# Shaping a minibinder against a Lreu_0056 family protein

The starting design is a helical minibinder of 63 residues, set against a Lreu_0056 family protein from Limosilactobacillus.

Target sequence, possibly one domain of the protein: MQETSQKSRLRLTDQQLSILVGLAMDPKWLTEQLNSNQLVYGVIKPSDTVPKGIGENESFLIAAGERQRIIYFSVNEDQTVEIKDSQNNQIRRKKEVTVKQLVRRFYQTSKQQQQVNELVSELRTE

Starting binder sequence: SERERRARYIERQIRLTRRDKRRLMALLARGGGDLTMNAIASDILHDTVMLRVRGRELREARA

Structure prediction before any mutation:
């Protein structure tokens, strides 16, 4: 018996991945911001002003009403995900995980996939 | 069309705000510390992103 739909593990959308990153870093904050329609996913553009240590092509989760919290992340070619949790305008926490680990923890079962996809439906994008 | 004019107006406001904030960042970088610069950069990013998101949402909401 397969623990997930094996085909659904093959590809994640960018938005699904951002939800998994948020769940890994702060699930209470993530769900609170999504439930109030305050959470935005995007990617740093070359013209954006960014803090020191944040590069081009980083992705982010930003809360519309909370200027002091930003979660940045990037995915390397080897499918490692580097996550930088900025609070009070400082990187407070860094984590390195793999896409596979995120899927195994949060996106393995049909129920988990349904829950993540419901969260994605509440995510605002640019 | 009305939607196109509204979208151009929002994009223009984003561009003007971004330029003004960039000038402030440059001035503070000459005299400010790293923590101050990071706070200003984070605020500018937040505002810039929220303006882009709102602009897109308004364009998509037109009936």
């Amino acid at each position: 018996m397969q623990e997930t739909s094996q085909k659904s593990r093959l590809r994640l959308t960018d938005q699904q991945l951002s939800i998994l990153v948020g769940l890994a870093m702060d699930p209470k904050w993530l769900t609170e911001q999504l439930n109030s329609n305050q959470l935005v996913y995007g990617v740093i553009k070359p013209s954006d002003t960014v803090p020191k240590g944040i590069g081009e092509n980083e992705s982010f989760l930003i809360a519309a009403g909370e200027r002091q919290r930003i979660i940045y992340f990037s995915v390397n070619e080897d499918q490692t995900v580097e996550i930088k949790d900025s609070q009070n305008n400082q990187i407070r926490r860094k984590k390195e995980v793999t896409v596979k680990q995120l899927v195994r923890r949060f996106y393995q079962t049909s129920k988990q996939q349904q829950q993540v996809n419901e969260l994605v439906s509440e995510l605002r994008t640019e | 069309s009305e939607r196109e004019r509204r979208a151009r107006y929002i994009e223009r406001q984003i561009r003007l705000t971004r330029r003004d904030k960039r000038r402030l960042m440059a001035l503070l970088a000459r005299g400010g510390g790293d923590l101050t610069m990071n706070a200003i950069a984070s605020d500018i990013l937040h505002d810039t992103v929220m303006l882009r998101v709102r602009g897109r949402e308004l364009r998509e909401a037109r009936a």

The binder's second helix lies across the target's strands and neighbouring loops. Its Leu45, Val49, Met50 and Val53 cover a largely hydrophobic surface that includes target Val40, Ile44, Phe60, Ile62 and Tyr72. Around them, binder side chains form salt bridges with target Asp48, Lys52, Arg67, Arg124 and Glu126. The first helix makes little contact. All structures and binding changes here are computed predictions, not observations.

Each variant is made from the best design so far, called the parent sequence, and compared with it.

## 1. N38L, T48E and R52P

Q: What do N38L, T48E and R52P do in the second helix?

A: Predicted affinity is far lower, and the binder cannot be placed reliably. Asn38 in the parent sequence hydrogen-bonds to the backbone of target Lys52, while Arg52 pairs with target Asp48 and Glu126. Leucine and proline cannot make these bonds, proline disrupts helices, and the new Glu48 may repel target Asp48. Any of these could contribute.

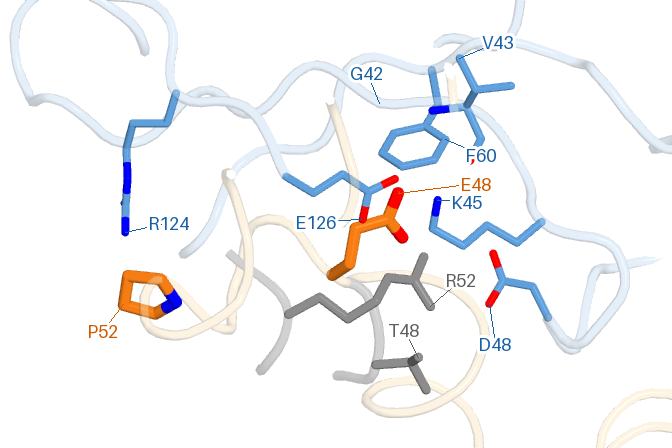
R52P and T48E, overlaid on the earlier pose, with old side chains gray, new ones orange and target residues, including Lys45, Asp48 and Glu126, blue. These views use one predicted model apiece and draw its polar contacts as dashes; the text follows the consensus of the predictions, so the two can differ.

## 2. V49R and R56H

Q: How does the pair V49R and R56H fare?

A: It scores far below the parent sequence, with no dependable pose. Binder Val49 rests on target Phe60 and Ile62, a greasy site that probably suits a charge poorly. Histidine may also be too short to keep binder Arg56's hydrogen bonds to target Thr125.

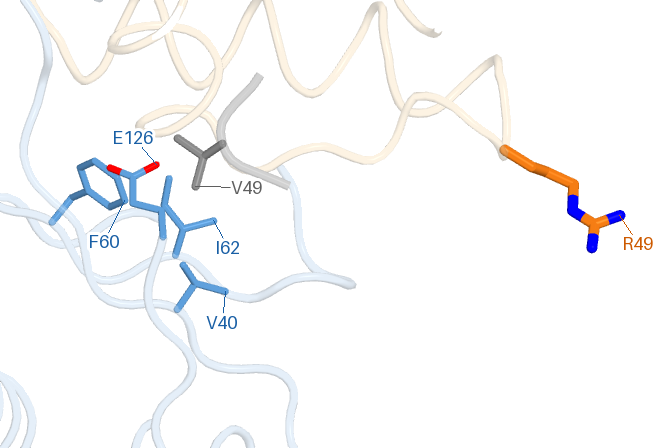
V49R, overlaid on the earlier pose, near target Val40, Phe60 and Ile62.

## 3. M50F

Q: What follows from M50F, an exchange of hydrophobic residues?

A: It is predicted to impair binding severely, leaving the binder's position uncertain. Binder Met50 lies against target Val40 and Ala64. Its flexible chain may fit a space that a rigid ring cannot.

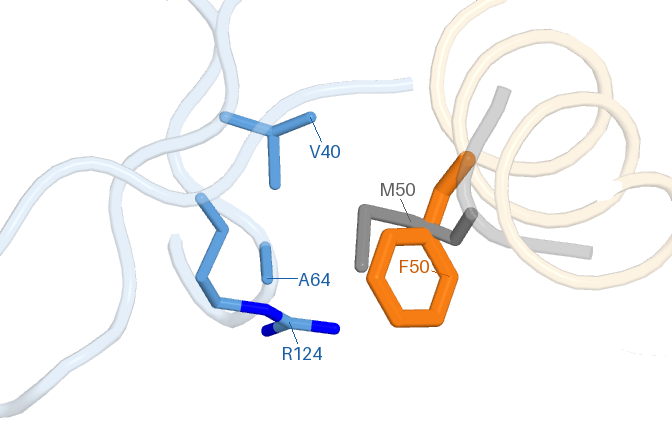
M50F beside target Val40, Ala64 and Arg124.

## 4. I44Q and R52Y

Q: Where do I44Q and R52Y leave the design?

A: The modelled interaction gets much weaker, and no clear arrangement emerges. Glutamine puts a polar group where binder Ile44 touches target Thr49, and tyrosine lacks the charge that pairs binder Arg52 with target Asp48 and Glu126. Their effects cannot be separated.

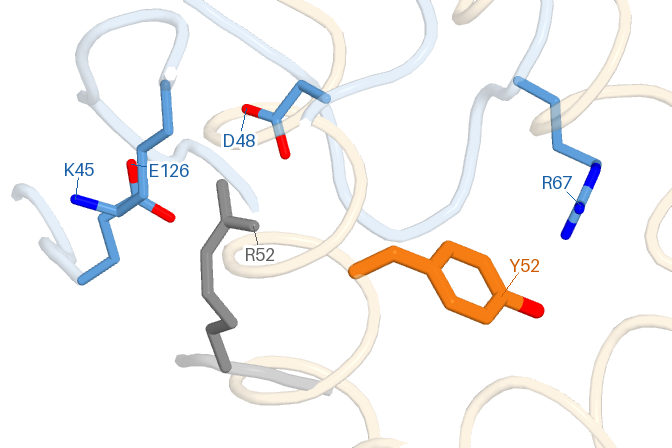
R52Y, overlaid on the earlier pose, near target Lys45, Asp48 and Glu126.

## 5. R18K and L45S

Q: What happens with R18K and L45S, one in each helix?

A: Predicted affinity is higher, and this variant becomes the parent sequence. Binder Leu45's packing against target Ile44, Asp48 and Tyr72 gives way to a serine hydrogen bond with the backbone of target Thr49. Binder Arg18 only grazes target Ser47, and lysine makes no lasting contact.

Elsewhere, binder Asp20 gains a salt bridge to target Arg67, while binder Asp34 loses its bridge to Lys52. The new polar contacts may outweigh the losses, but neither replacement can be credited alone.

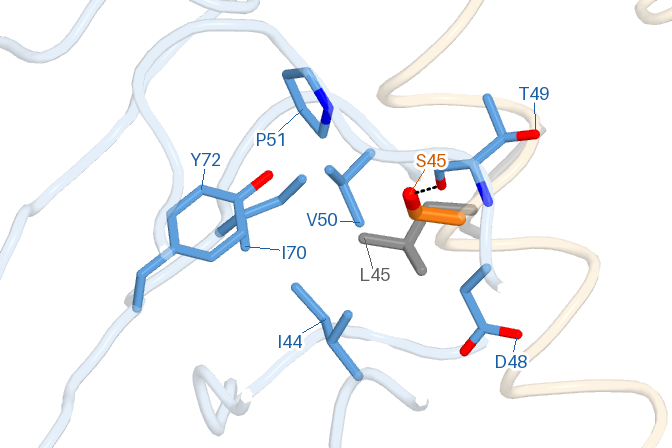
L45S among target Ile44, Asp48, Thr49 and Tyr72.

## 6. S42I, R52Y and E57D

Q: How do S42I, R52Y and E57D act together?

A: They are predicted to be very damaging, and the pose is unresolved. Tyrosine again removes binder Arg52's charge, and aspartate shortens the side chain that reaches target Arg124. Isoleucine may also crowd the spot where binder Ser42 skims target Pro51, Ile70, Tyr72 and Asn89.

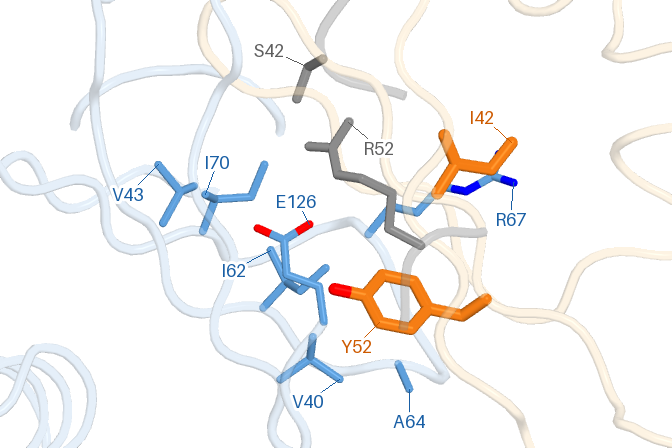
R52Y and S42I, overlaid on the earlier pose, with target Ile62, Arg67, Ile70 and Glu126.

## 7. D20E and R23N

Q: What is the effect of D20E and R23N in the first helix?

A: The variant scores far below the parent sequence and has no trustworthy pose. Binder Asp20 pairs with target Arg67, and binder Arg23 sits near that same positive charge. Keeping an acid while removing a repulsion looks harmless, so the contacts do not explain this result.

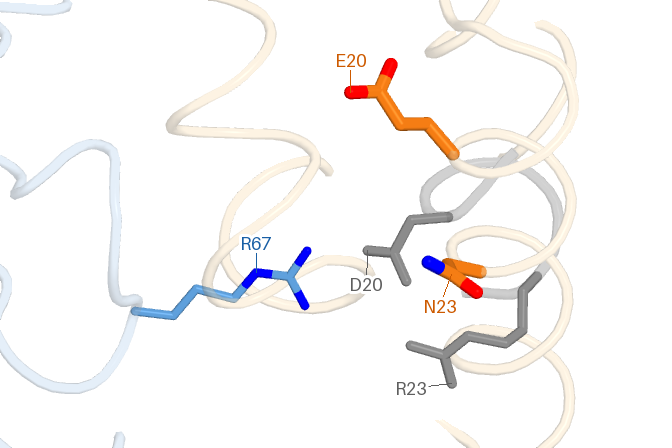
D20E and R23N, overlaid on the earlier pose, beside target Arg67.

## 8. N38D and S42W

Q: What comes of combining N38D with S42W?

A: Predicted affinity is much lower, with no settled placement. Aspartate lacks the amide with which binder Asn38 can donate a hydrogen bond to target Lys52's backbone. Tryptophan may be too large for binder Ser42's place near target Pro51 and Ile70.

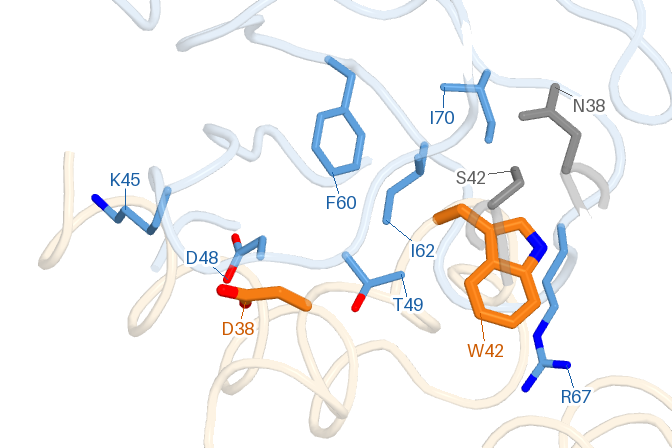
S42W and N38D, overlaid on the earlier pose, with target Thr49, Phe60, Arg67 and Ile70.

## 9. M25E and S45F

Q: How does the design respond to M25E and S45F?

A: The modelled interaction gets weaker. Binder Phe45 trades serine's hydrogen bond for packing against target Ile44, Asp48, Val50, Phe60, Ile62 and Tyr72. In the first helix, Glu25 loses methionine's light touch on target Thr49, and Asp20 loses its bridge to target Arg67. This variant alone cannot show which replacement is responsible.

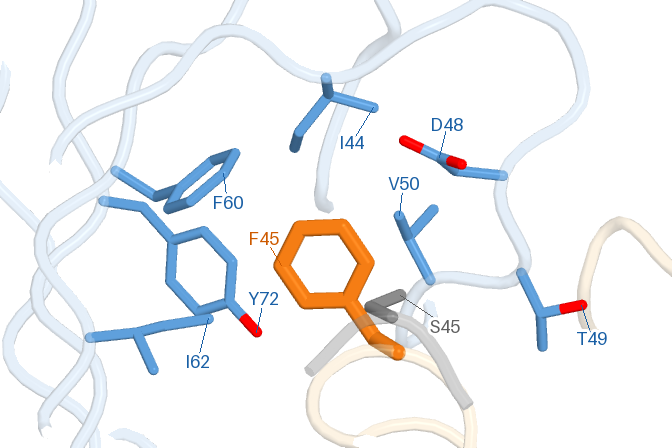
S45F among target Ile44, Val50, Phe60, Ile62 and Tyr72.

## 10. N38Q and E57N

Q: What do the polar replacements N38Q and E57N bring?

A: They are predicted to impair binding greatly, and the complex takes no reliable shape. Glutamine's extra length may misplace the amide that binder Asn38 offers to target Lys52's backbone. Neutral asparagine cannot keep binder Glu57's salt bridge to target Arg124.

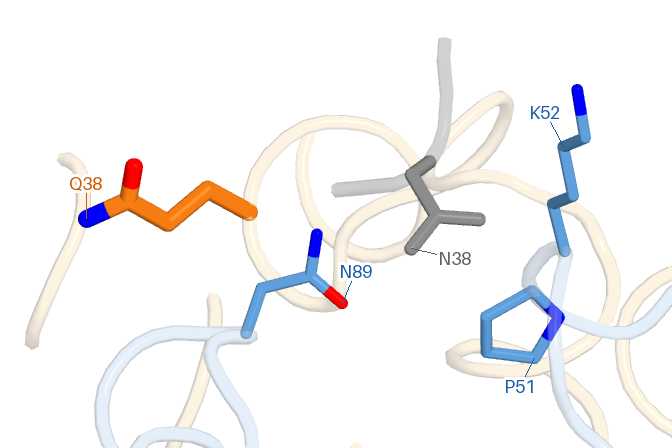
N38Q, overlaid on the earlier pose, near target Pro51, Lys52 and Asn89.

## 11. S45F

Q: What does S45F do by itself?

A: It is predicted to improve binding and joins the parent sequence. The hydrogen bond to target Thr49 goes, but the ring settles against target Ile44, Asp48, Val50 and Phe60, probably burying more hydrophobic surface. Binder Asn38 also gains a hydrogen bond to target Asn89's backbone. Variant 9 differs only by M25E, which points to that glutamate as its liability.

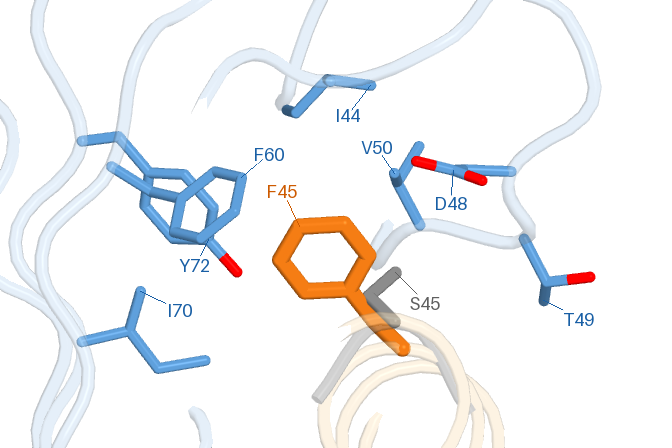
S45F among target Ile44, Asp48, Val50 and Phe60.

## 12. I44G and E57Y

Q: How do I44G and E57Y compare with the parent sequence?

A: They score far below it, without a well-defined pose. Glycine removes the side chain resting on target Thr49 and may loosen the binder's helix. Tyrosine gives up the charge that pairs binder Glu57 with target Arg124.

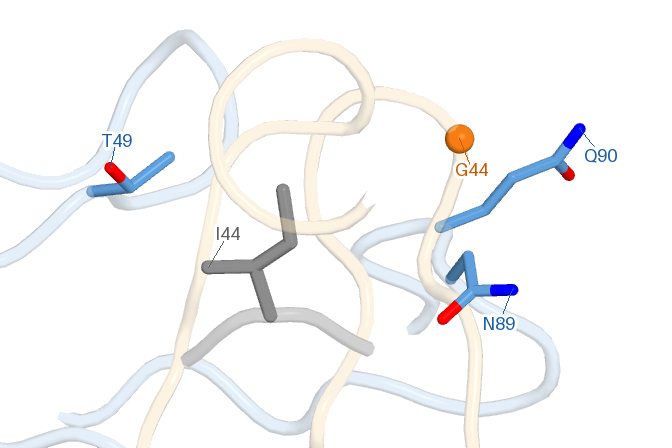
I44G, overlaid on the earlier pose, with target Thr49, Asn89 and Gln90.

## 13. G32S, S42N and R56K

Q: What results from G32S in the loop, with S42N and R56K in the second helix?

A: The combination is predicted to be advantageous, and all three are carried forward. Binder Asn42 keeps serine's hydrogen bond and packing with target Asn89 and also bonds to the backbone of target Arg67. Binder Lys56 keeps arginine's bond to target Thr125's backbone, adding one to its side chain and contact with Glu126.

Binder position 32 has no steady contact before or after. The added hydrogen bonds plausibly help, though no replacement is isolated.

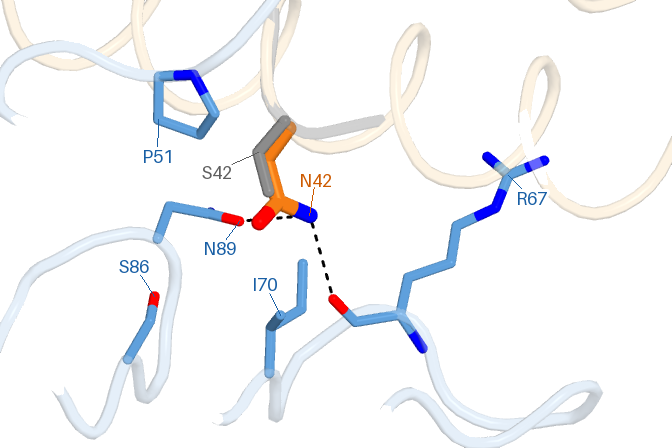
S42N near target Pro51, Arg67, Ile70 and Asn89.

## 14. E57D

Q: What happens when E57D shortens an acidic side chain?

A: Predicted affinity is far lower, although aspartate keeps the salt bridge to target Arg124. Farther away, binder Asp20 loses its bridge to target Arg67, and binder Asn38 its hydrogen bond to target Asn89. Reaching Arg124 with a shorter side chain may shift the whole binder.

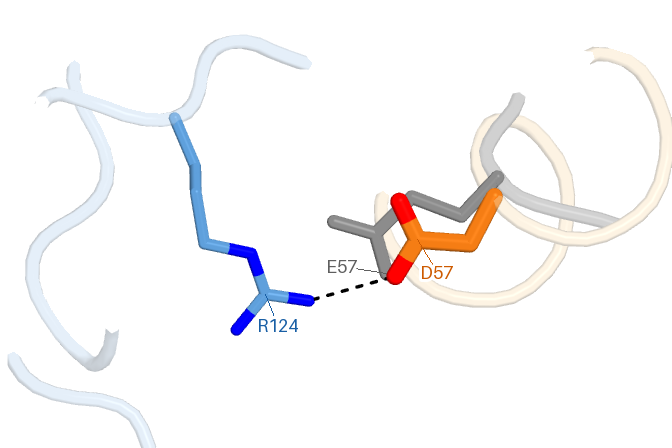
E57D beside target Arg124.

## 15. H46R

Q: How does H46R, midway along the second helix, turn out?

A: The modelled interaction gets weaker. Arginine keeps the hydrogen bond to target Ala63's backbone but exchanges histidine's packing against target Ile62, Ala64 and Arg67 for contact with Ile70. Binder Asn42 also loses its bond to target Arg67. The compact ring seems to fit better than a long, positive side chain.

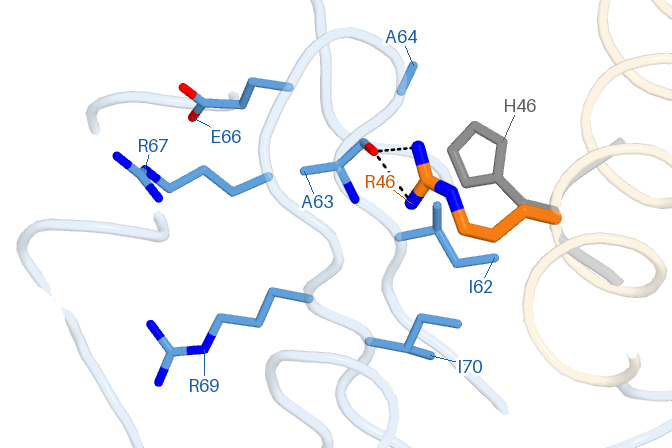
H46R among target Ile62, Ala63, Ala64, Arg67 and Ile70.

## 16. L35V, N42E and R52Q

Q: What is the joint effect of L35V, N42E and R52Q?

A: They are predicted to be highly damaging, with no convincing placement. Binder Leu35 only brushes target Gln90, so the other replacements are likelier causes. Glutamate cannot donate binder Asn42's hydrogen bond to target Arg67's backbone, and glutamine cannot form salt bridges with target Asp48 and Glu126.

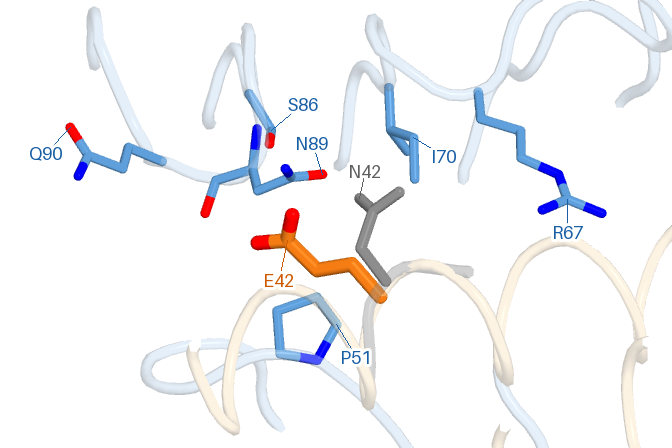
N42E, overlaid on the earlier pose, near target Arg67, Ile70 and Asn89.

## 17. N42S and F45L

Q: What if N42S and F45L bring back the starting residues?

A: The variant scores far below the parent sequence. Binder Ser42 makes only glancing contacts, without asparagine's hydrogen bonds to target Arg67 and Asn89. Binder Leu45 still meets target Ile44, Asp48 and Tyr72, but misses Val50, Phe60 and Ile70. Both losses probably matter.

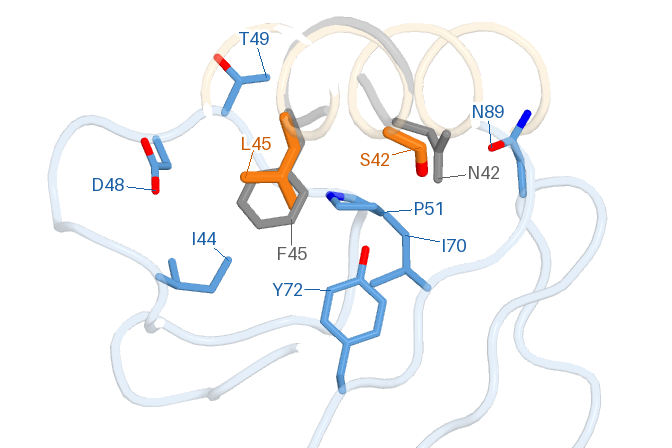
F45L and N42S with target Ile44, Asp48, Ile70, Tyr72 and Asn89.

## 18. V49L

Q: What does the extra carbon of V49L do?

A: Predicted affinity is much lower, so valine stays. Both side chains touch target Phe60 and Ile62, leaving the drop unexplained by contacts. A tight limit on size is possible and would also fit the arginine in variant 2.

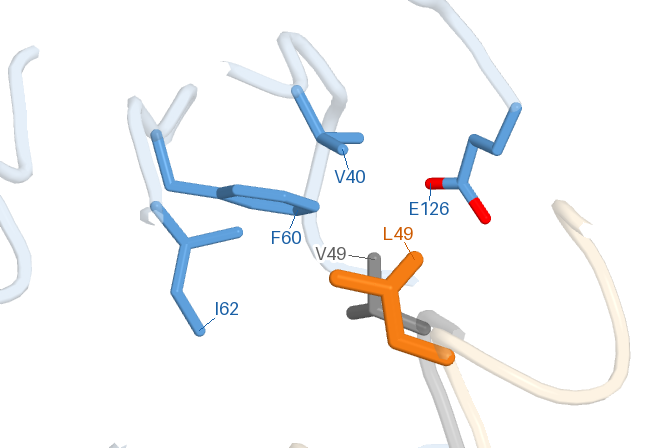
V49L near target Val40, Phe60 and Ile62.

## The final design

The best design is variant 13, whose predicted affinity is far higher than the starting design's. Relative to the start, it carries R18K, G32S, S42N, L45F and R56K, and its interface is modelled with confidence.

Final binder sequence: SERERRARYIERQIRLTKRDKRRLMALLARGSGDLTMNAIANDIFHDTVMLRVRGKELREARA

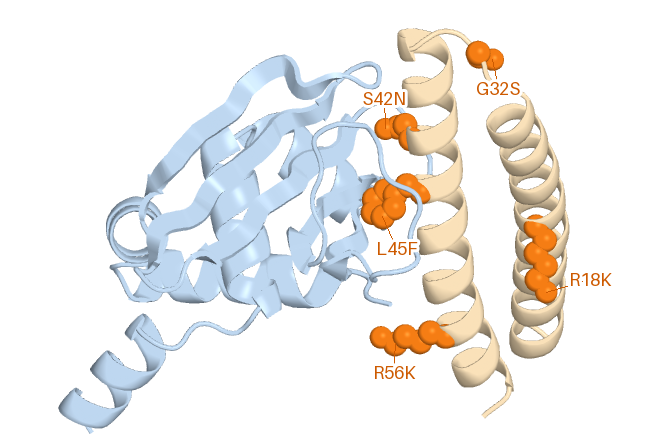
The whole final complex, with the target pale blue, the binder pale orange and side chains that differ from the start as orange spheres.

## What this target wants from a binder

The predictions favor a helix with a closely fitted hydrophobic centre. At binder position 45 they prefer phenylalanine, which spans target Ile44, Val50, Phe60, Ile70 and Tyr72. Beside it they favor compact His46 against target Ile62 and Ala64, small Val49 on target Phe60 and Ile62, and flexible Met50 on target Val40 and Ala64. A larger side chain at any of those three positions lowers predicted affinity by itself.

Around this centre, the favored binder has hydrogen-bond donors that reach the target's backbone: Asn38 to Lys52 and Asn89, Asn42 to Arg67, and Lys56 to Thr125. It also complements the target's charges. Binder Asp20, Asp43 and Asp47 surround target Arg67, binder Arg52 bridges target Asp48 and Glu126, and binder Glu57 meets target Arg124, where glutamate's length appears to matter.

The predictions argue against shortening binder Glu57 or placing glutamate at position 25. With less certainty, because the replacements come in groups, they also disfavor removing Arg52's charge, replacing Asn38 or Ile44, changing Asp20 and Arg23 together, and putting a bulky or acidic side chain at binder position 42.